Q: What is the starting design, and how does it sit on its target?

A: The target is the small subunit of exodeoxyribonuclease 7 from Eubacteriales: MAAKMTYEQAMARLEEIVTKLDDGSLPLDESIKLFEESTKLASFCNTSLEKAKLKITELSEKQET

The binder is an antibody Fv: VH: QVQLQQSGAELARPGASVKLSCKASGYREGLTTTNWVKQRTGQGLEWIGEIVEYFDIDYYNEKFKGKATLTADKSSSTAYMQLSSLTSEDSAVYFCTRVNLIPTGGSRSEWYWGQGTLVTVSA VL: QAVVTQESALTTSPGETVTLTCRSSTGAVTRRRFINWVQEKPDHLFTGLIGGTSNRIPGVPARFSGSLIGDKAALTITGAQTEDEAIYFCALLHGVIWVFGGGTKLTVL

Predicted complex (target, then binder):
Amino acid sequence: MAAKMTYEQAMARLEEIVTKLDDGSLPLDESIKLFEESTKLASFCNTSLEKAKLKITELSEKQET
Amino acid sequence: QVQLQQSGAELARPGASVKLSCKASGYREGLTTTNWVKQRTGQGLEWIGEIVEYFDIDYYNEKFKGKATLTADKSSSTAYMQLSSLTSEDSAVYFCTRVNLIPTGGSRSEWYWGQGTLVTVSA
Amino acid sequence: QAVVTQESALTTSPGETVTLTCRSSTGAVTRRRFINWVQEKPDHLFTGLIGGTSNRIPGVPARFSGSLIGDKAALTITGAQTEDEAIYFCALLHGVIWVFGGGTKLTVL
Repeated sequence: MAAKMTYEQAMARLEEIVTKLDDGSLPLDESIKLFEESTKLASFCNTSLEKAKLKITELSEKQET
Repeated sequence: QVQLQQSGAELARPGASVKLSCKASGYREGLTTTNWVKQRTGQGLEWIGEIVEYFDIDYYNEKFKGKATLTADKSSSTAYMQLSSLTSEDSAVYFCTRVNLIPTGGSRSEWYWGQGTLVTVSA
Repeated sequence: QAVVTQESALTTSPGETVTLTCRSSTGAVTRRRFINWVQEKPDHLFTGLIGGTSNRIPGVPARFSGSLIGDKAALTITGAQTEDEAIYFCALLHGVIWVFGGGTKLTVL
């Protein structure tokens, strides 16, 4: 079974993709693939952040009682 | 540690296709990509392409578009490369490398190499 | 069409420090090229050494170090050993393509 992707790994891959795009002169089809991957990575990161925010809210609510 | 086991040597005729496999074990952290590299006898290394297994997105060196097709099976940690329309120019040793991205830095990676698969194309 | 250039051969002796270099035709090598160093020993045995400018891959001896020197990537072997006799490749990322150098054959006499 493949290991699950972490937030930090997704951010690392996003940084790599930005570097590839910034290097310039890519064929359009390769640029589209990089954009597709970056969109999927960004969605993963947003979901991970929302889960973290919910966890923090749960912990805060338990303390307030 | 990460270990890569590649499929056995291939002997094929011109015009045929072969499918090479690369199975990983001892998996470390997270997001991986599998890269494929060609080494002809007495020559350097050529990068063929990579597949991002988590998203099933593949990228190719223009030189190998139409020649190589990369796929992966996430459940078995196995990547595949199919070489089509074989010619004598495709006779080489083919390596897979698995690249683990390290969580502490985006420019830091660990490359692990398979043992290579010899492909011989003869008439 | 980036070309990555390495010394074709270097000779050193056990205990000495040797530095291998990796140059790109497109300009100075920076950490954004995601420099990788790999060792090839006889019978196609490839072992990754450095992943990124200076990051030693687990299990790689401490005598191997990576750096940037001027416009080039460098692999330094501090206190070379006879088992370090091998061919050393660097790979640099150019766009979506990894470009390998021609390899440096290191002889340890």

The structures are computed, not measured, as is each judgment that a change strengthens, weakens or preserves binding. Numbering is sequential along each chain. Binder residues are marked heavy or light, and unmarked ones are the target's.

Heavy CDR-H1 and CDR-H3 meet the region around Q9 and R13, while CDR-H2 lies along the helix from K33 to L41. The light chain covers E16 through L26 and reaches E30 and L34.

Q: Heavy Y54 rests on M5, light F34 on E16 and T19, and light V96 on L26, E30 and L34. Does a candidate with heavy Y54G, light F34I and light V96L compromise binding?

A: Yes, predicted binding falls, and no reliable pose emerges. Losing two aromatic rings may be responsible, but the substitutions cannot be separated.

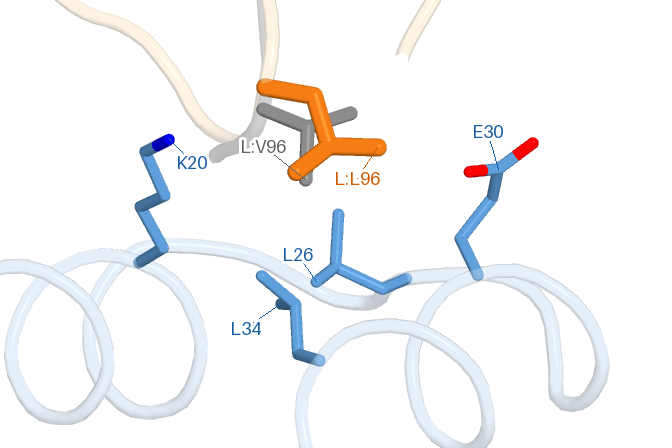
Light V96L near target K20, L26, E30 and L34, with the old side chain gray, the new one orange and target residues blue. Only one of the repeated predictions is pictured each time, with dashes for its possible hydrogen bonds; a bond that most other predictions lack is treated as absent in the text.

Q: Heavy L31 touches M5 and R13, and its backbone hydrogen-bonds to Q9. How would heavy L31F change engagement?

A: It strengthens predicted engagement and becomes the running best. Phenylalanine keeps those contacts and also lies against Q9, so its broad ring probably fills the site better.

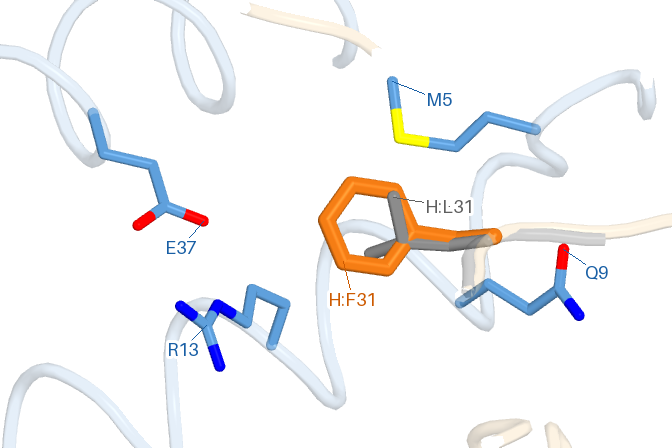
Heavy L31F with target M5, Q9, R13 and E37.

Q: Heavy E29 only grazes K4 and Q9. Is the heavy E29S variant a stronger binder than the running best?

A: No, it is predicted to be weaker. Serine gains a hydrogen bond to Q9, so the contacts do not explain the decline.

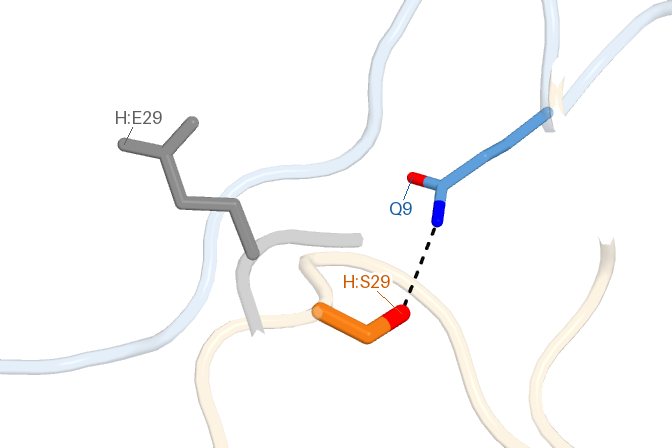
Heavy E29S with target Q9.

Q: Heavy Y54 meets M5, heavy F55 covers E37, K40 and L41, and light V96 now touches L26. Would skipping heavy Y54K, heavy F55I and light V96A together mean missing a better binder?

A: No, predicted binding declines. The lysine reaches M5 and F44, and the isoleucine keeps the same partners, but the alanine only brushes K20 and L26. Heavy I57 gains K33 while heavy V52 loses E37. Less hydrophobic bulk is a plausible cause.

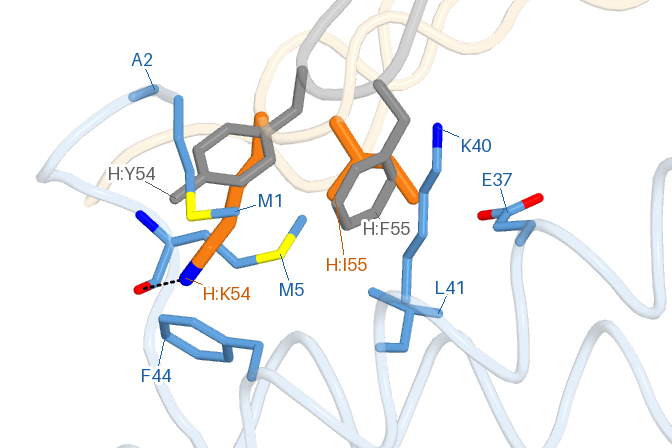
Heavy F55I and Y54K with target M1, A2, M5, E37, K40, L41 and F44.

Q: Heavy R28 skims A3, heavy I57 lies on E36 and E37, and light F34 on E16 and T19. Do heavy R28Q, heavy I57S and light F34I make the binder stick better?

A: No, predicted binding is far worse. The glutamine still skims A3, but the serine and isoleucine hardly reach the target, and light R32 loses T19. The smaller side chains probably loosen the fit on both helices.

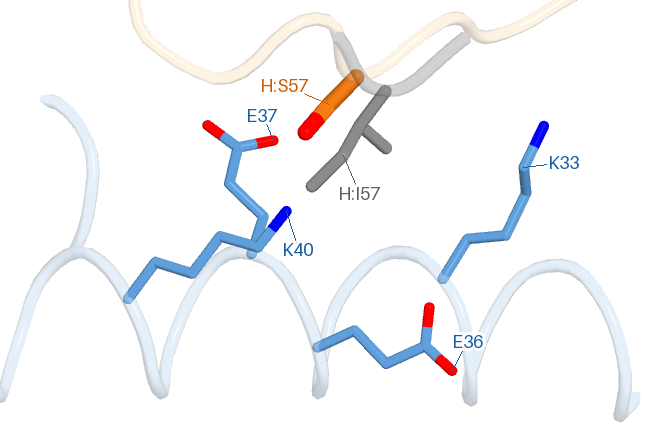
Heavy I57S with target K33, E36, E37 and K40.

Q: Heavy G30 shares a backbone hydrogen bond with K4, and heavy F55 covers E37, K40 and L41. Heavy L101 touches R13 and bonds to Q9 through its backbone. Do heavy G30V, F55Q and L101Q compromise binding?

A: Yes, severely, in the prediction. The valine meets A3 and Q9, heavy Q55 keeps only K40, and heavy Q101 hydrogen-bonds to E16. Heavy F31 also loses M5 and Q9. The new contacts, including some from neighbouring residues, apparently cannot replace the lost packing.

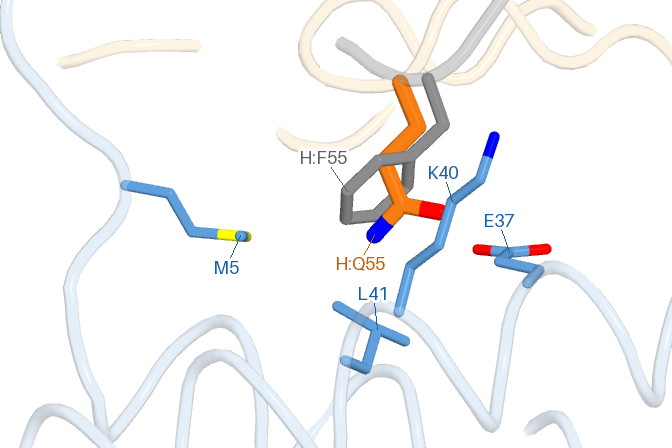
Heavy F55Q with target M5, E37, K40 and L41.

Q: Heavy I57 lies on E36 and E37. Light R32 touches T19 and pairs with D22, and light R33 pairs with D23. How would heavy I57H, light R32N and light R33N change engagement?

A: Predicted engagement weakens greatly, leaving no dependable pose. Asparagine cannot make the salt bridges to this acidic patch, though the histidine may share the blame.

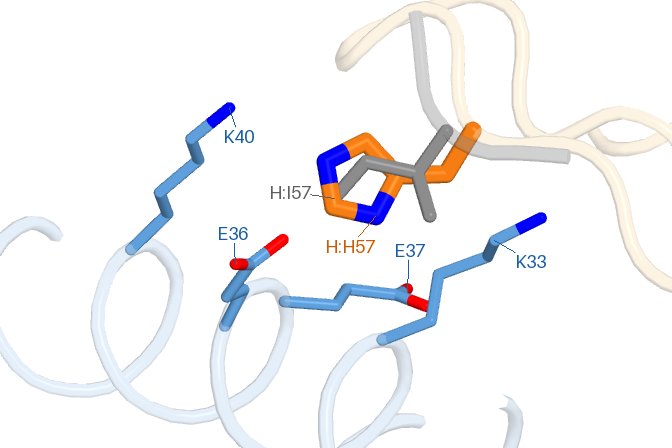
Heavy I57H with target K33, E36, E37 and K40.

Q: The backbone of light G95 hydrogen-bonds to D23. Is light G95L a stronger binder?

A: No, it is predicted to be far weaker, with no trustworthy pose. Leucine may crowd the target or prevent a backbone turn that glycine allows.

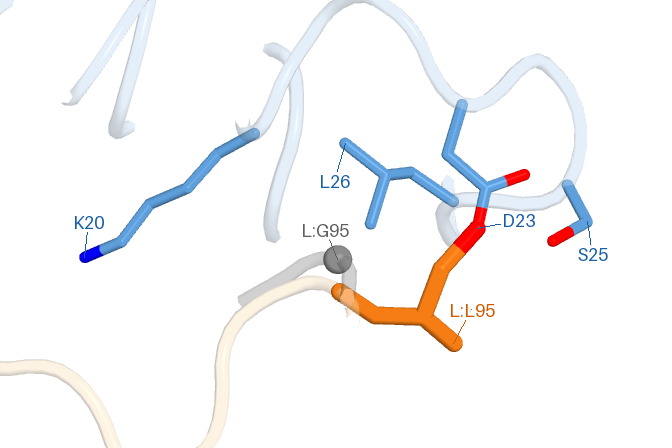
Light G95L with target K20, D23, S25 and L26.

Q: Heavy L101 contacts Q9 and R13, heavy P103 touches Q9, and heavy S109 has no steady partner. Would skipping heavy L101Y, P103S and S109R mean missing a better binder?

A: Yes, predicted binding improves, and all three enter the running best. Tyrosine keeps the backbone bond to Q9 while both lying against and hydrogen-bonding to R13 and E16. Serine touches E8, and arginine forms a salt bridge with E16 and bonds to the A12 backbone. Heavy G30 loses its bond to K4, but the richer network around E16 probably outweighs that. No single substitution can take the credit.

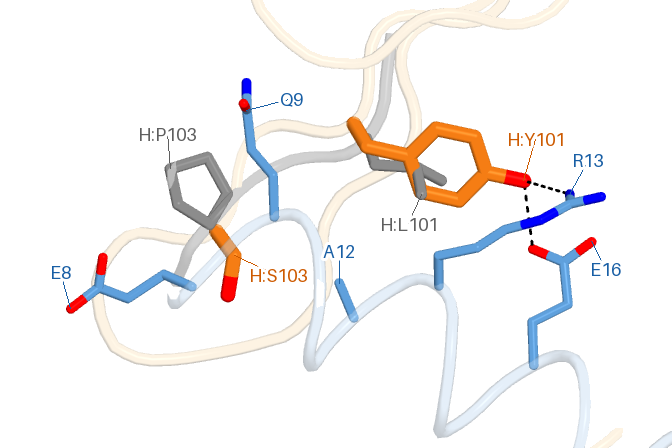
Heavy L101Y and P103S with target E8, Q9, A12, R13 and E16.

Q: Heavy E29 now grazes A3, and heavy F31 sits against M5, Q9 and R13. Do heavy E29D and F31Y make the binder stick better?

A: No, predicted binding stays roughly level, so neither is kept. Aspartate settles against A3, and tyrosine adds L41 and a hydrogen bond to E37. The cost of taking those polar groups out of water may offset the gains.

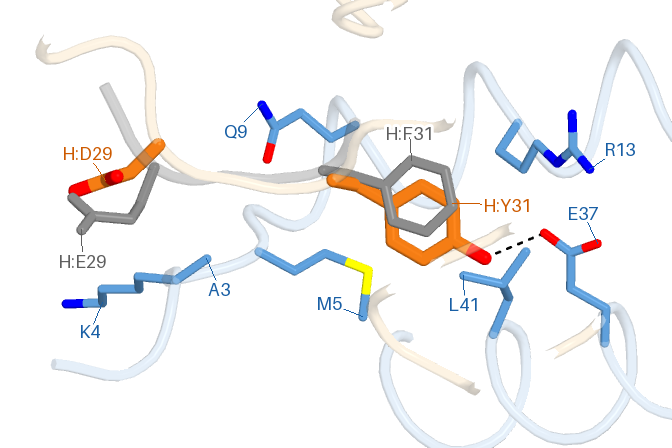
Heavy F31Y and E29D with target A3, K4, M5, Q9, R13, E37 and L41.

Q: Light F34 touches E15, E16 and T19, and light V96 touches L26. Do light F34Y and V96N compromise binding?

A: No, they are a predicted improvement, and both join the running best. Tyrosine stays on E16 and T19, while asparagine keeps L26 and hydrogen-bonds to E30. That bond may help, though its effect is not isolated. Elsewhere, heavy R28 gains A2, and heavy E62 comes near the like-charged D29.

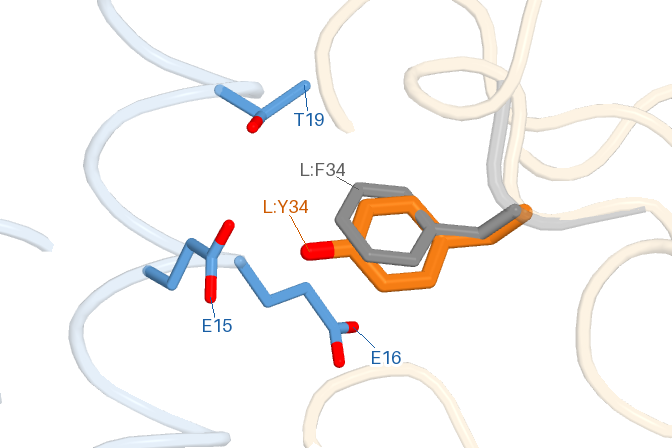
Light F34Y with target E15, E16 and T19.

Q: Heavy E50 forms salt bridges with R13 and K20, close to the acidic E16. Heavy F55 covers E37, K40 and L41, and heavy Y101 spans Q9, A12, R13 and E16. How would heavy E50Y, F55I and Y101Q change engagement?

A: Predicted engagement drops sharply, and no credible pose remains. Removing the salt bridges and two rings at once probably takes away too much support.

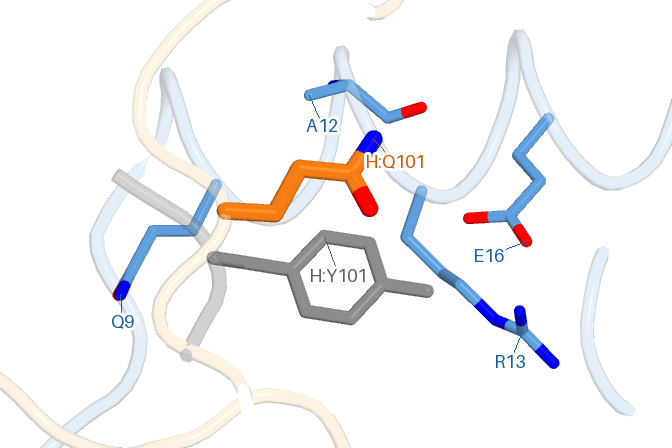
Heavy Y101Q with target Q9, A12, R13 and E16.

Q: Heavy S107 has no steady contact. Is heavy S107R a stronger binder?

A: No, it is predicted to be about equivalent and is not kept. Arginine forms a salt bridge with E15, but heavy R28 loses A2 and heavy E29 loses a hydrogen bond to Q9. These changes may cancel.

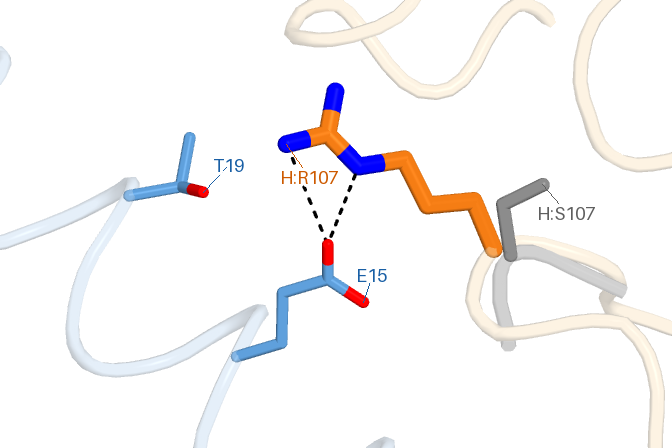
Heavy S107R with target E15 and T19.

Q: Heavy F31 sits against M5, Q9 and R13, and heavy V52 against E37. Would skipping heavy F31N and V52K mean missing a better binder?

A: No, predicted binding declines steeply. Asparagine only brushes Q9 and R13. Lysine touches E37 but brings its positive charge close to R13, while heavy F55 loses E37 and heavy I57 loses E36. Lost packing and repulsion could both contribute.

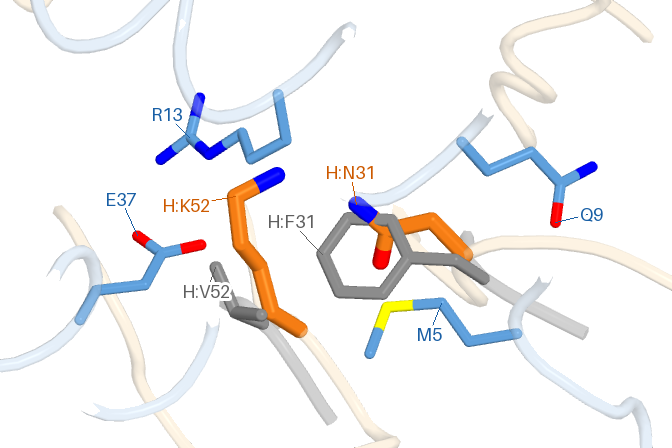
Heavy F31N and V52K with target M5, Q9, R13 and E37.

Q: Heavy G106 just skims A12. Does heavy G106P make the binder stick better?

A: No, predicted binding hardly moves, and glycine stays. Proline skims A12 and E15, and heavy S103 gains a hydrogen bond to T6. The position seems too peripheral for this change to matter much.

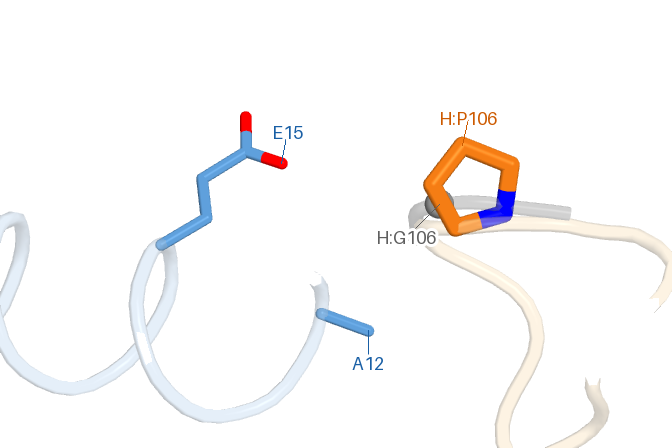
Heavy G106P with target A12 and E15.

Q: Heavy G30 lightly contacts A3, K4, M5 and Q9. Heavy I57 lies along K33, E36 and E37, and heavy Y101 spans Q9, A12, R13 and E16. Do heavy G30R, I57V and Y101T compromise binding?

A: Yes, predicted binding is worse. The arginine's backbone bonds to Q9, but valine keeps only K33 and threonine only A12. Heavy R109 also loses its bond to A12. The shorter side chains probably give up too much surface.

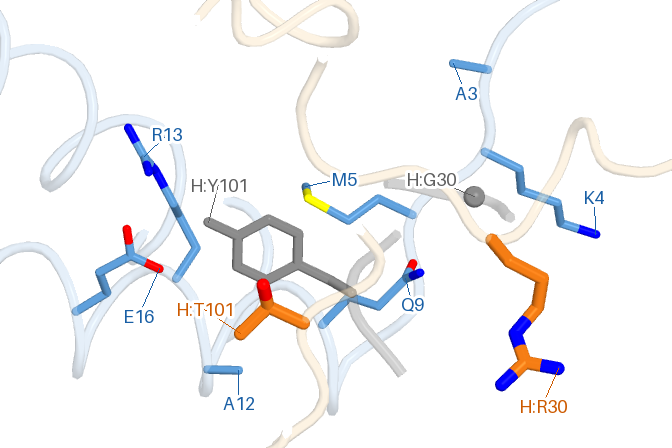
Heavy Y101T and G30R with target A3, K4, M5, Q9, A12, R13 and E16.

Q: Which design is best overall?

A: It carries heavy L31F, L101Y, P103S and S109R with light F34Y and V96N. It has a confidently modelled interface and is predicted to bind far better than the starting design.

Its sequence is: VH: QVQLQQSGAELARPGASVKLSCKASGYREGFTTTNWVKQRTGQGLEWIGEIVEYFDIDYYNEKFKGKATLTADKSSSTAYMQLSSLTSEDSAVYFCTRVNYISTGGSRREWYWGQGTLVTVSA VL: QAVVTQESALTTSPGETVTLTCRSSTGAVTRRRYINWVQEKPDHLFTGLIGGTSNRIPGVPARFSGSLIGDKAALTITGAQTEDEAIYFCALLHGNIWVFGGGTKLTVL

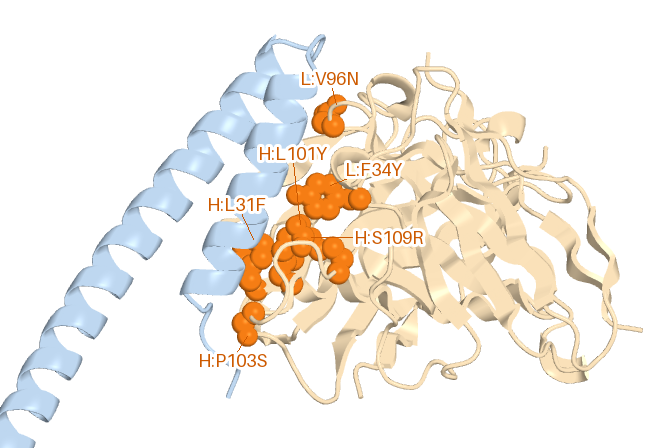
The final complex, with the target pale blue, the binder pale orange and side chains that differ from the start as orange spheres.

Q: What does this target want from a binder?

A: The predictions favor broad side chains against its helices. These include an aromatic ring at heavy 31 over M5, Q9 and R13, and tyrosine at heavy 101 over R13 and E16. Heavy Y54, F55 and I57 cover M5 and the stretch from K33 to L41, and a ring at light 34 covers E16 and T19.

They also favor matched charges and polar partners: heavy E50 with R13 and K20, heavy R109 with E16, light R32 and R33 with D22 and D23, and light N96 with E30. Heavy D58, Y59 and K65 add contacts along the helix from D29 to E37, but none is varied here.

The predictions argue against shrinking the packing residues, placing a positive charge beside R13, or replacing heavy E29 with serine or light G95 with leucine. Much of this evidence comes from combined substitutions, so individual roles are inferred. An extra hydrogen bond or salt bridge does not by itself ensure better predicted binding.